The site considered here, on a DUF1542 domain-containing protein from Staphylococcus, offers a binder few large groups to grip. It is mostly helical and rich in alanine, threonine and asparagine, with only scattered charges. The chemical problem is to cover such a surface closely without leaving its polar groups cut off from both water and hydrogen-bonding partners.

Target sequence: MVVKKDEAKTAIDKAAEAKKAEIDQTPNATDEENAAKAKVDEAVTTAKNAIDQATNNAGVDTAKSNGLDLINNIQPTVVKKDEAKKKRKSGNRPNTKNG

The starting design is an 82-residue minibinder: PKEVIRIIRRAAAEAQRKGDPNSVSEATINRVISMLRRMSLSDLKMVMKAAMYMAVRSRPVAAKVYQRFINRLIREIDRASN

Every structure and binding effect described here is computed, not measured. Each variant is made from the running best and compared with it. That role first falls to the starting design, which has no reliable modelled position on the target.

## Variant 1: Q67N

Q67N leaves predicted affinity about the same. The shorter amide, on binder helix 4, only grazes target T46, and the swap is not kept.

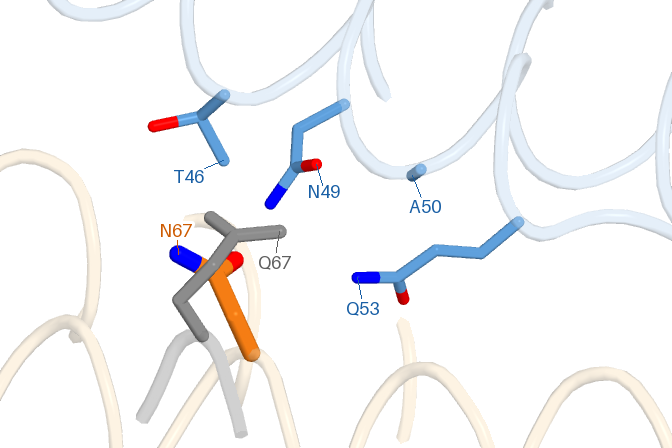
Q67N near target T46, N49, A50 and Q53, with the old side chain gray, the new one orange and target residues blue. Dashes in these pictures mark polar contacts in a single prediction; the text follows the consensus of the predictions, so the two can differ.

## Variant 2: R57E

With R57E, predicted affinity increases. The binder now has a defined placement, in which E57 on helix 3 forms a salt bridge with target K39. Reversing the charge plausibly turns repulsion from this lysine into attraction. This variant becomes the running best.

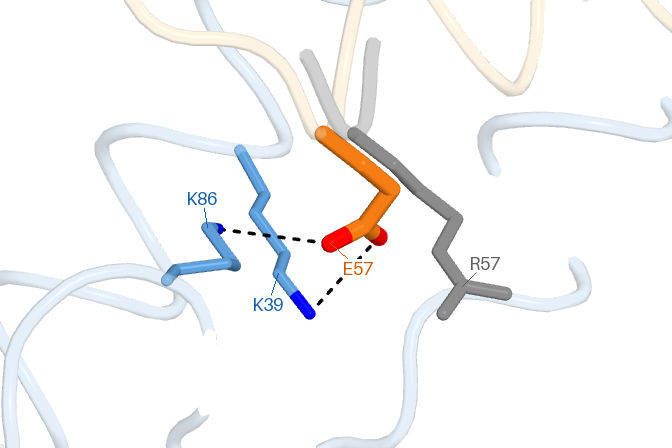
R57E with target K39 and K86.

## Variant 3: Y53F+E57K+N71D

Y53F+E57K+N71D is predicted to diminish binding, and docking becomes uncertain. Phenylalanine lacks the hydroxyl that lets binder Y53 hydrogen-bond to target D69 and N73, and lysine cannot pair with target K39. N71D puts a charge where an amide bonded to target N49. Any of these could contribute.

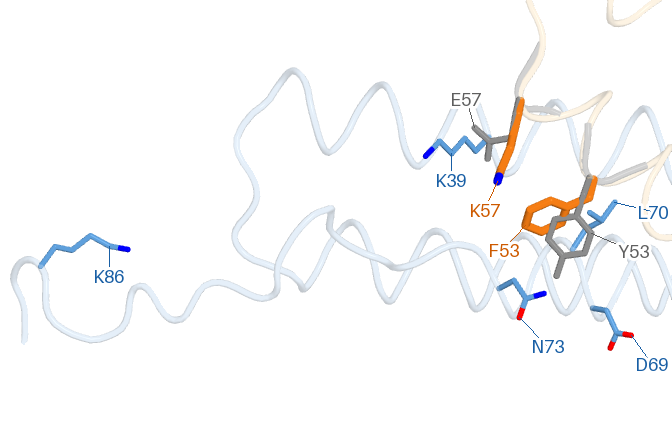
Y53F+E57K with target K39, D69, L70 and N73.

## Variant 4: I74S

Predicted affinity is lower with I74S. The isoleucine on binder helix 4 rests against target Q53, A54 and G59, whereas serine reaches only Q53. A small polar side chain probably leaves the alanine and glycine surface uncovered.

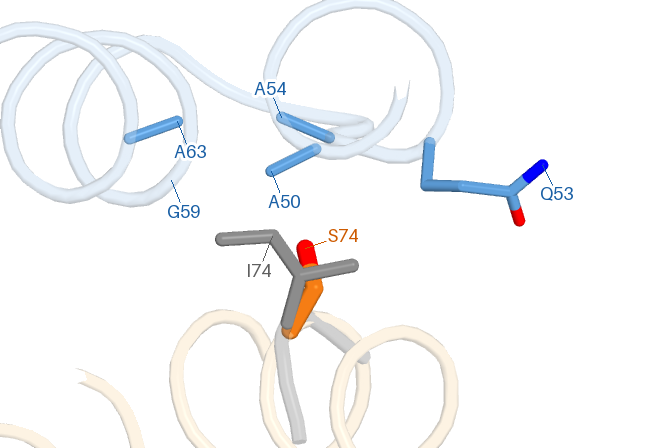
I74S with target Q53, A54 and G59.

## Variant 5: K49R+R75H+S81N

K49R+R75H+S81N makes little difference to predicted affinity and is not carried forward. Binder R49 preserves the salt bridge to target D69 but loses the lysine's packing on N66 and D69. H75 gives up a marginal contact with target Q53, while N81 trades a hydrogen bond to target N56 for packing on A58. New packing elsewhere, on target A50, A58 and T62, may offset the losses.

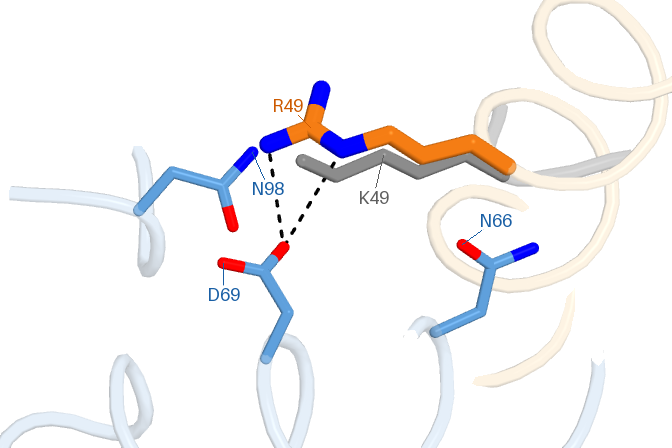
K49R with target N66, D69 and N98.

## Variant 6: M52R

Predicted affinity decreases sharply with M52R. The methionine on binder helix 3 lies among target T46, A47, N66 and L70, and with arginine no dependable complex emerges. This largely nonpolar patch probably cannot compensate for burying a charge.

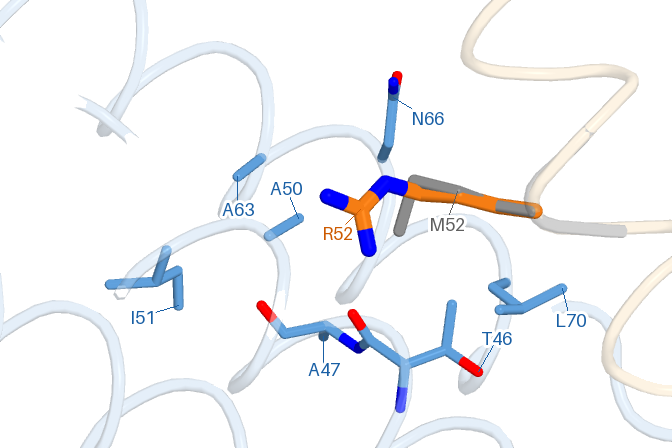
M52R overlaid on the earlier pose, with target T46, A47, N66 and L70.

## Variant 7: K49E+V56E+I74E

For K49E+V56E+I74E, predicted affinity is much lower, and the placement is unresolved. One glutamate replaces the salt-bridge partner of target D69, another the valine against target E42, A43 and L70, and the third the isoleucine over target A54 and G59. Charge repulsion and lost nonpolar packing are both plausible, but cannot be separated.

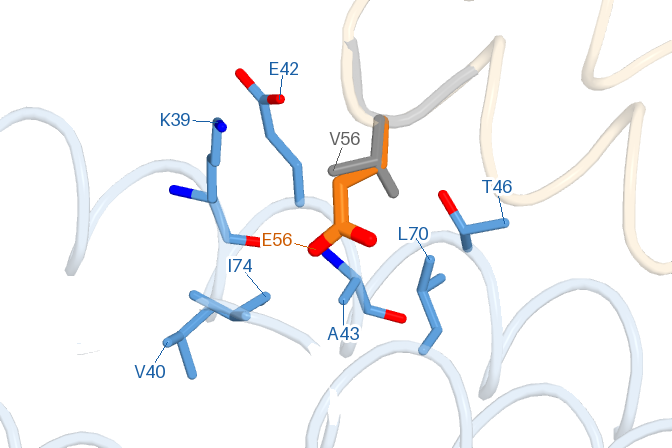
V56E overlaid on the earlier pose, with target E42, A43 and L70.

## Variant 8: M48D

M48D is predicted to boost binding greatly. On binder helix 3, methionine's packing against target A63 gives way to a hydrogen bond from aspartate to target N66. Helix 4 also adjusts: I74 gains target A50 and A63, and I77 gains target A58, although D78 and S81 lose some contacts with target A54 and N56. The shorter side chain may both satisfy the asparagine's amide and let helix 4 settle closer. M48D joins R57E in the running best.

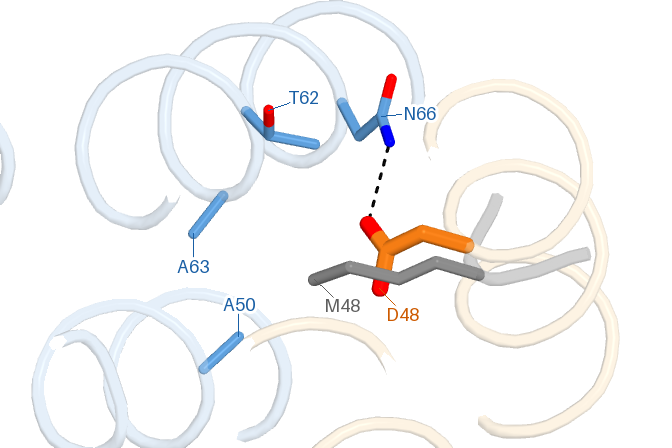
M48D with target A50, T62, A63 and N66.

## Variant 9: R72L

R72L gives a far lower predicted affinity and no trustworthy pose. Binder R72, on helix 4, has no persistent contact with the target, so the contacts do not explain the loss.

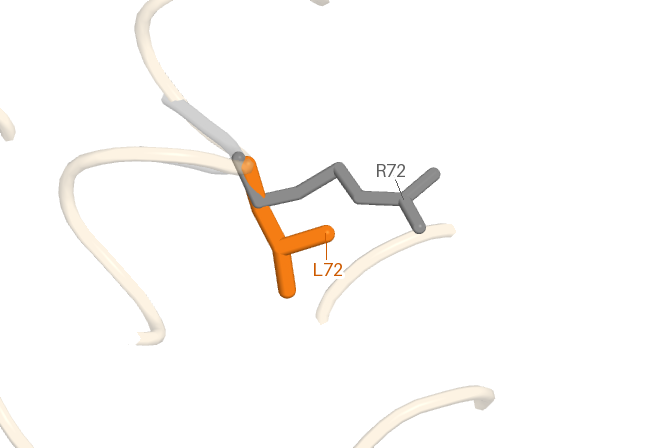
R72L overlaid on the earlier pose, with no target residue close enough to draw.

## Variant 10: L73T

With L73T, predicted affinity decreases steeply and docking is uncertain. Binder L73 also lacks a steady target partner. Threonine suits helices less well than leucine, but nothing at the interface identifies a cause.

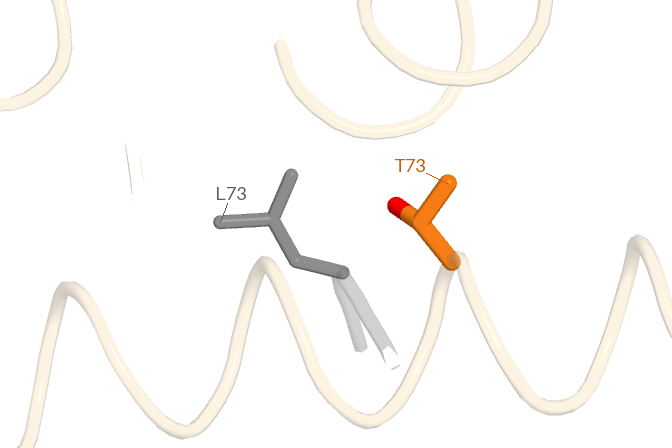
L73T overlaid on the earlier pose, with no target residue nearby.

## Variant 11: D78H

D78H is predicted to diminish binding severely. The aspartate on binder helix 4 hydrogen-bonds to the backbone of target T55, N56 and G59, and to the T55 side chain. Histidine instead lies against target D31, E32 and V78 in a different pose. A compact carboxylate can accept several hydrogen bonds where a loop enters a helix, an arrangement the ring probably cannot reproduce.

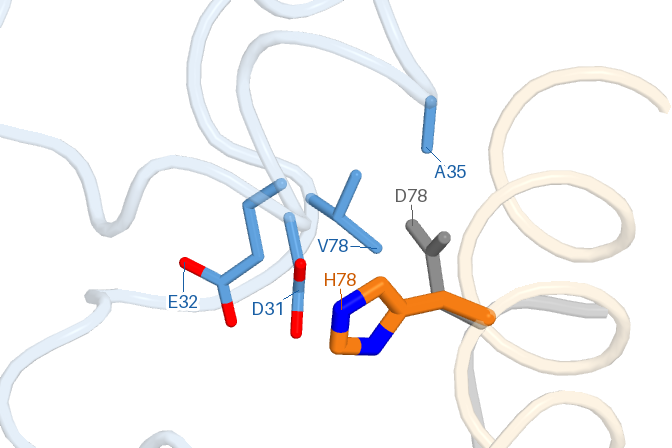
D78H with target D31, E32, A35 and V78, the old binder overlaid on the new pose.

## Variant 12: K45T

Predicted affinity is far lower with K45T. The lysine on binder helix 3 leans on target T62 and makes a backbone hydrogen bond with target N66, while the threonine variant finds no convincing placement. A short, branched side chain may lose that packing or disturb the helix.

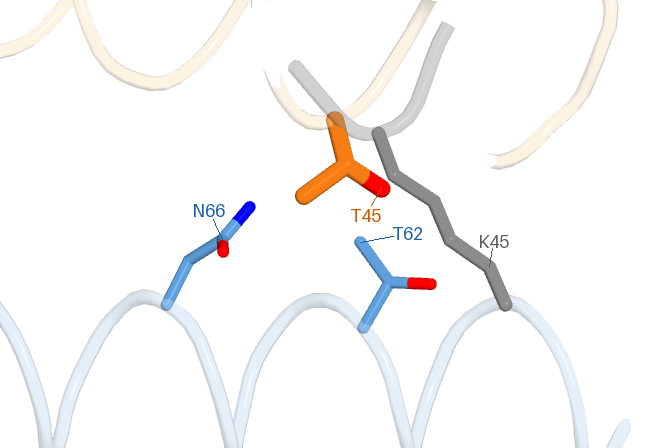
K45T overlaid on the earlier pose, with target T62 and N66.

## Variant 13: D48L

D48L brings a large decrease in predicted affinity. Leucine only brushes target T62 and N66, and the hydrogen bond disappears. Binder I74 loses target G59 and A63, and I77 loses target A58, while new contacts from binder Q67 and D78 do not compensate. Since aspartate outperforms both methionine and leucine, this position appears to prefer a short hydrogen-bond acceptor.

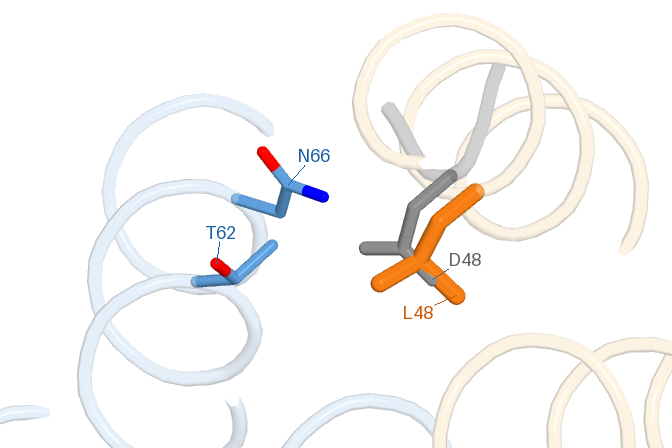
D48L with target T62 and N66.

## Variant 14: I74M

With I74M, predicted affinity is much lower. Isoleucine covers target A50, Q53, A54, G59 and A63, whereas methionine meets target Q75 and V78 in a shifted pose. Binder Y53 also loses its hydrogen bonds to target D69 and N73. Hydrophobicity alone seems insufficient here, which suggests that shape matters.

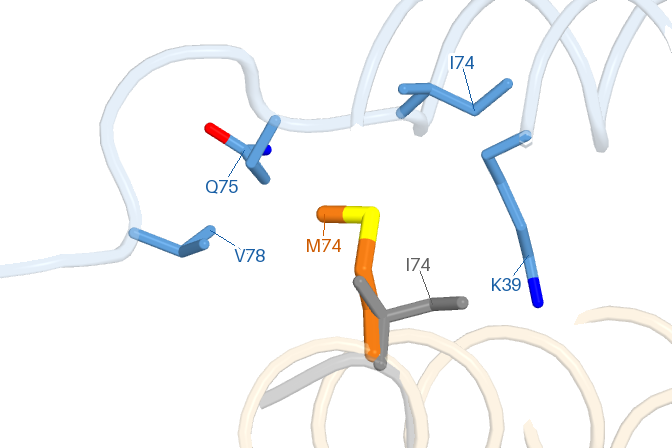
I74M with target K39, Q75 and V78, the old binder overlaid on the new pose.

## Variant 15: A27S+R72L+L73T

Predicted affinity is higher with A27S+R72L+L73T, and all three swaps enter the running best. Neither position 27 on binder helix 2 nor the helix 4 pair steadily touches the target, before or after, and binder M52 loses its contact with target A47. The contacts therefore leave the gain unexplained. R72L and L73T are each strongly unfavorable alone, so their effects appear to depend on context, perhaps through packing within the binder. No single swap can be credited.

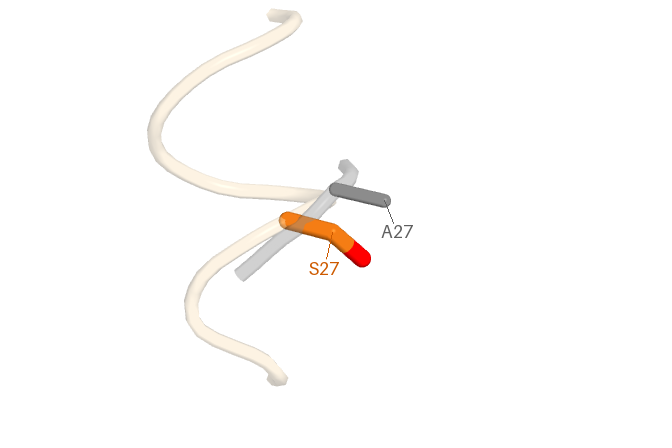
A27S, with no target residue close enough to draw.

## Variant 16: I74V

I74V is predicted to diminish binding greatly. In the running best, isoleucine sits against target A54, G59, T62 and A63, but valine yields no reliable complex. It retains the branching and is just one carbon smaller, so reach seems to matter too.

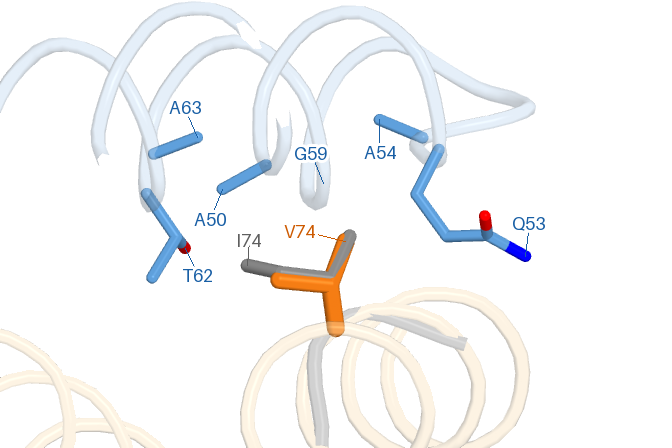
I74V with target A54, G59, T62 and A63.

## Variant 17: K45R+V56N+I74V

Predicted affinity decreases sharply for K45R+V56N+I74V. Binder R45 keeps the lysine's contacts and adds a hydrogen bond to target T62. Binder N56 bonds to the backbone of target A43 and still touches L70, but loses packing on K39, E42 and A43. Binder V74 exchanges target T62 and A63 for A50 and Q53. I74V is damaging alone and may suffice to explain the result, leaving the other swaps' effects unknown.

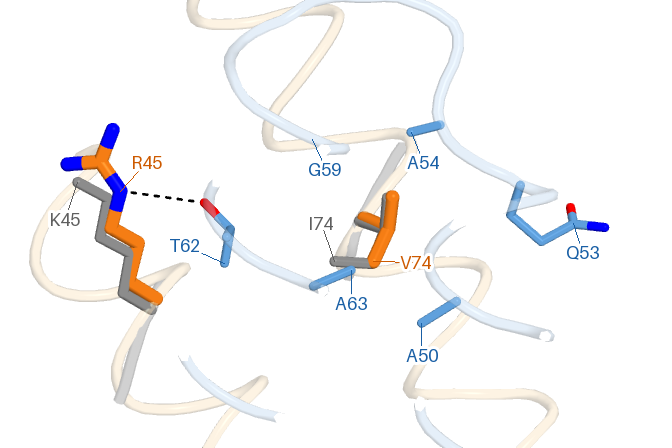
K45R+I74V with target A50, Q53, A54, G59, T62 and A63.

## Variant 18: E57K+I70L+S81N

E57K+I70L+S81N has a much lower predicted affinity. Binder L70 and N81 firm up glancing contacts with target A50 and A58, respectively, but K57 forfeits the salt bridge to target K39. Binder V56 also leaves that lysine, and Y53 loses its bonds to target D69 and N73. The charge reversal is a likely contributor, consistent with variants 2 and 3, though it is not isolated here.

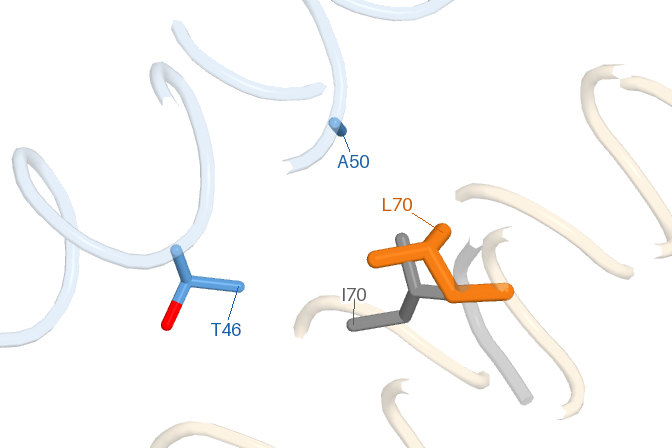
I70L with target T46 and A50.

## Variant 19: I77K

With I77K, predicted affinity decreases steeply. The isoleucine on binder helix 4 covers target A58 and T62, and the lysine variant cannot be placed with confidence. Their methyl groups presumably suit a hydrocarbon partner better than a flexible, charged one.

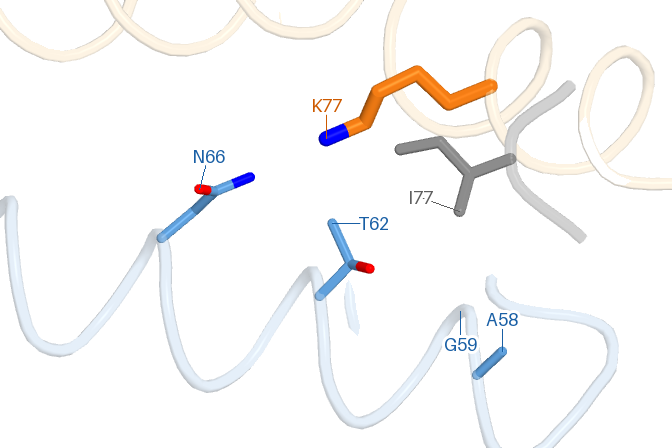
I77K with target A58, G59, T62 and N66.

## What the predictions favor

The best design overall is variant 15, which carries A27S+M48D+R57E+R72L+L73T. Its predicted affinity is far higher than the starting design's, and its interface is modelled with confidence.

Final sequence: PKEVIRIIRRAAAEAQRKGDPNSVSESTINRVISMLRRMSLSDLKMVDKAAMYMAVESRPVAAKVYQRFINLTIREIDRASN

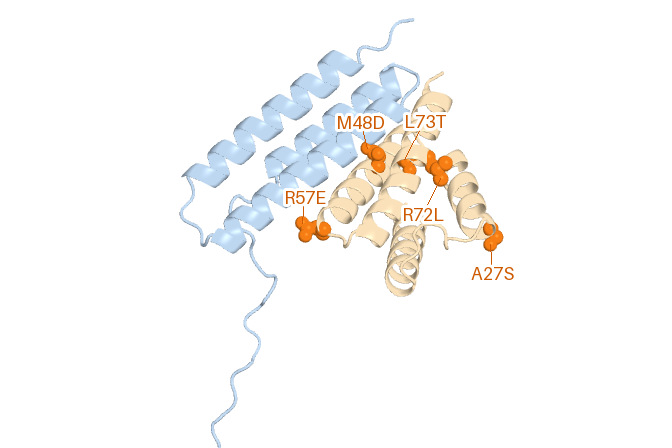
The final complex, with the target pale blue, the binder pale orange and side chains that differ from the start as orange spheres.

The predictions favor an interface carried by binder helices 3 and 4, with nonpolar packing supported by matched polar groups. On helix 3, M52 covers target T46, A63 and N66, and V56 covers target A43 and L70. An acid at binder position 57 pairs with target K39, a lysine or arginine at 49 pairs with target D69, and aspartate at 48 bonds to target N66. A long side chain at 45 reaches target T62, and tyrosine at 53 bonds to target D69 and N73. The evidence for positions 49, 53 and 56 is weaker, because they change only in combinations.

On helix 4, the favored residues are isoleucine at 74 and 77, over the target's small side chains, and aspartate at 78, against the backbone around target T55 and N56. Binder Q67, N71 and R75 add contacts along target T46, N49 and Q53.

The predictions argue against positive charge at binder positions 52, 57 and 77, methionine or leucine at 48, threonine at 45 and histidine at 78. At 74, even the conservative valine and methionine are strongly disfavored. Positions without steady target contacts, such as 72 and 73, are not free to vary either, and are best judged in the combination in which they will be used.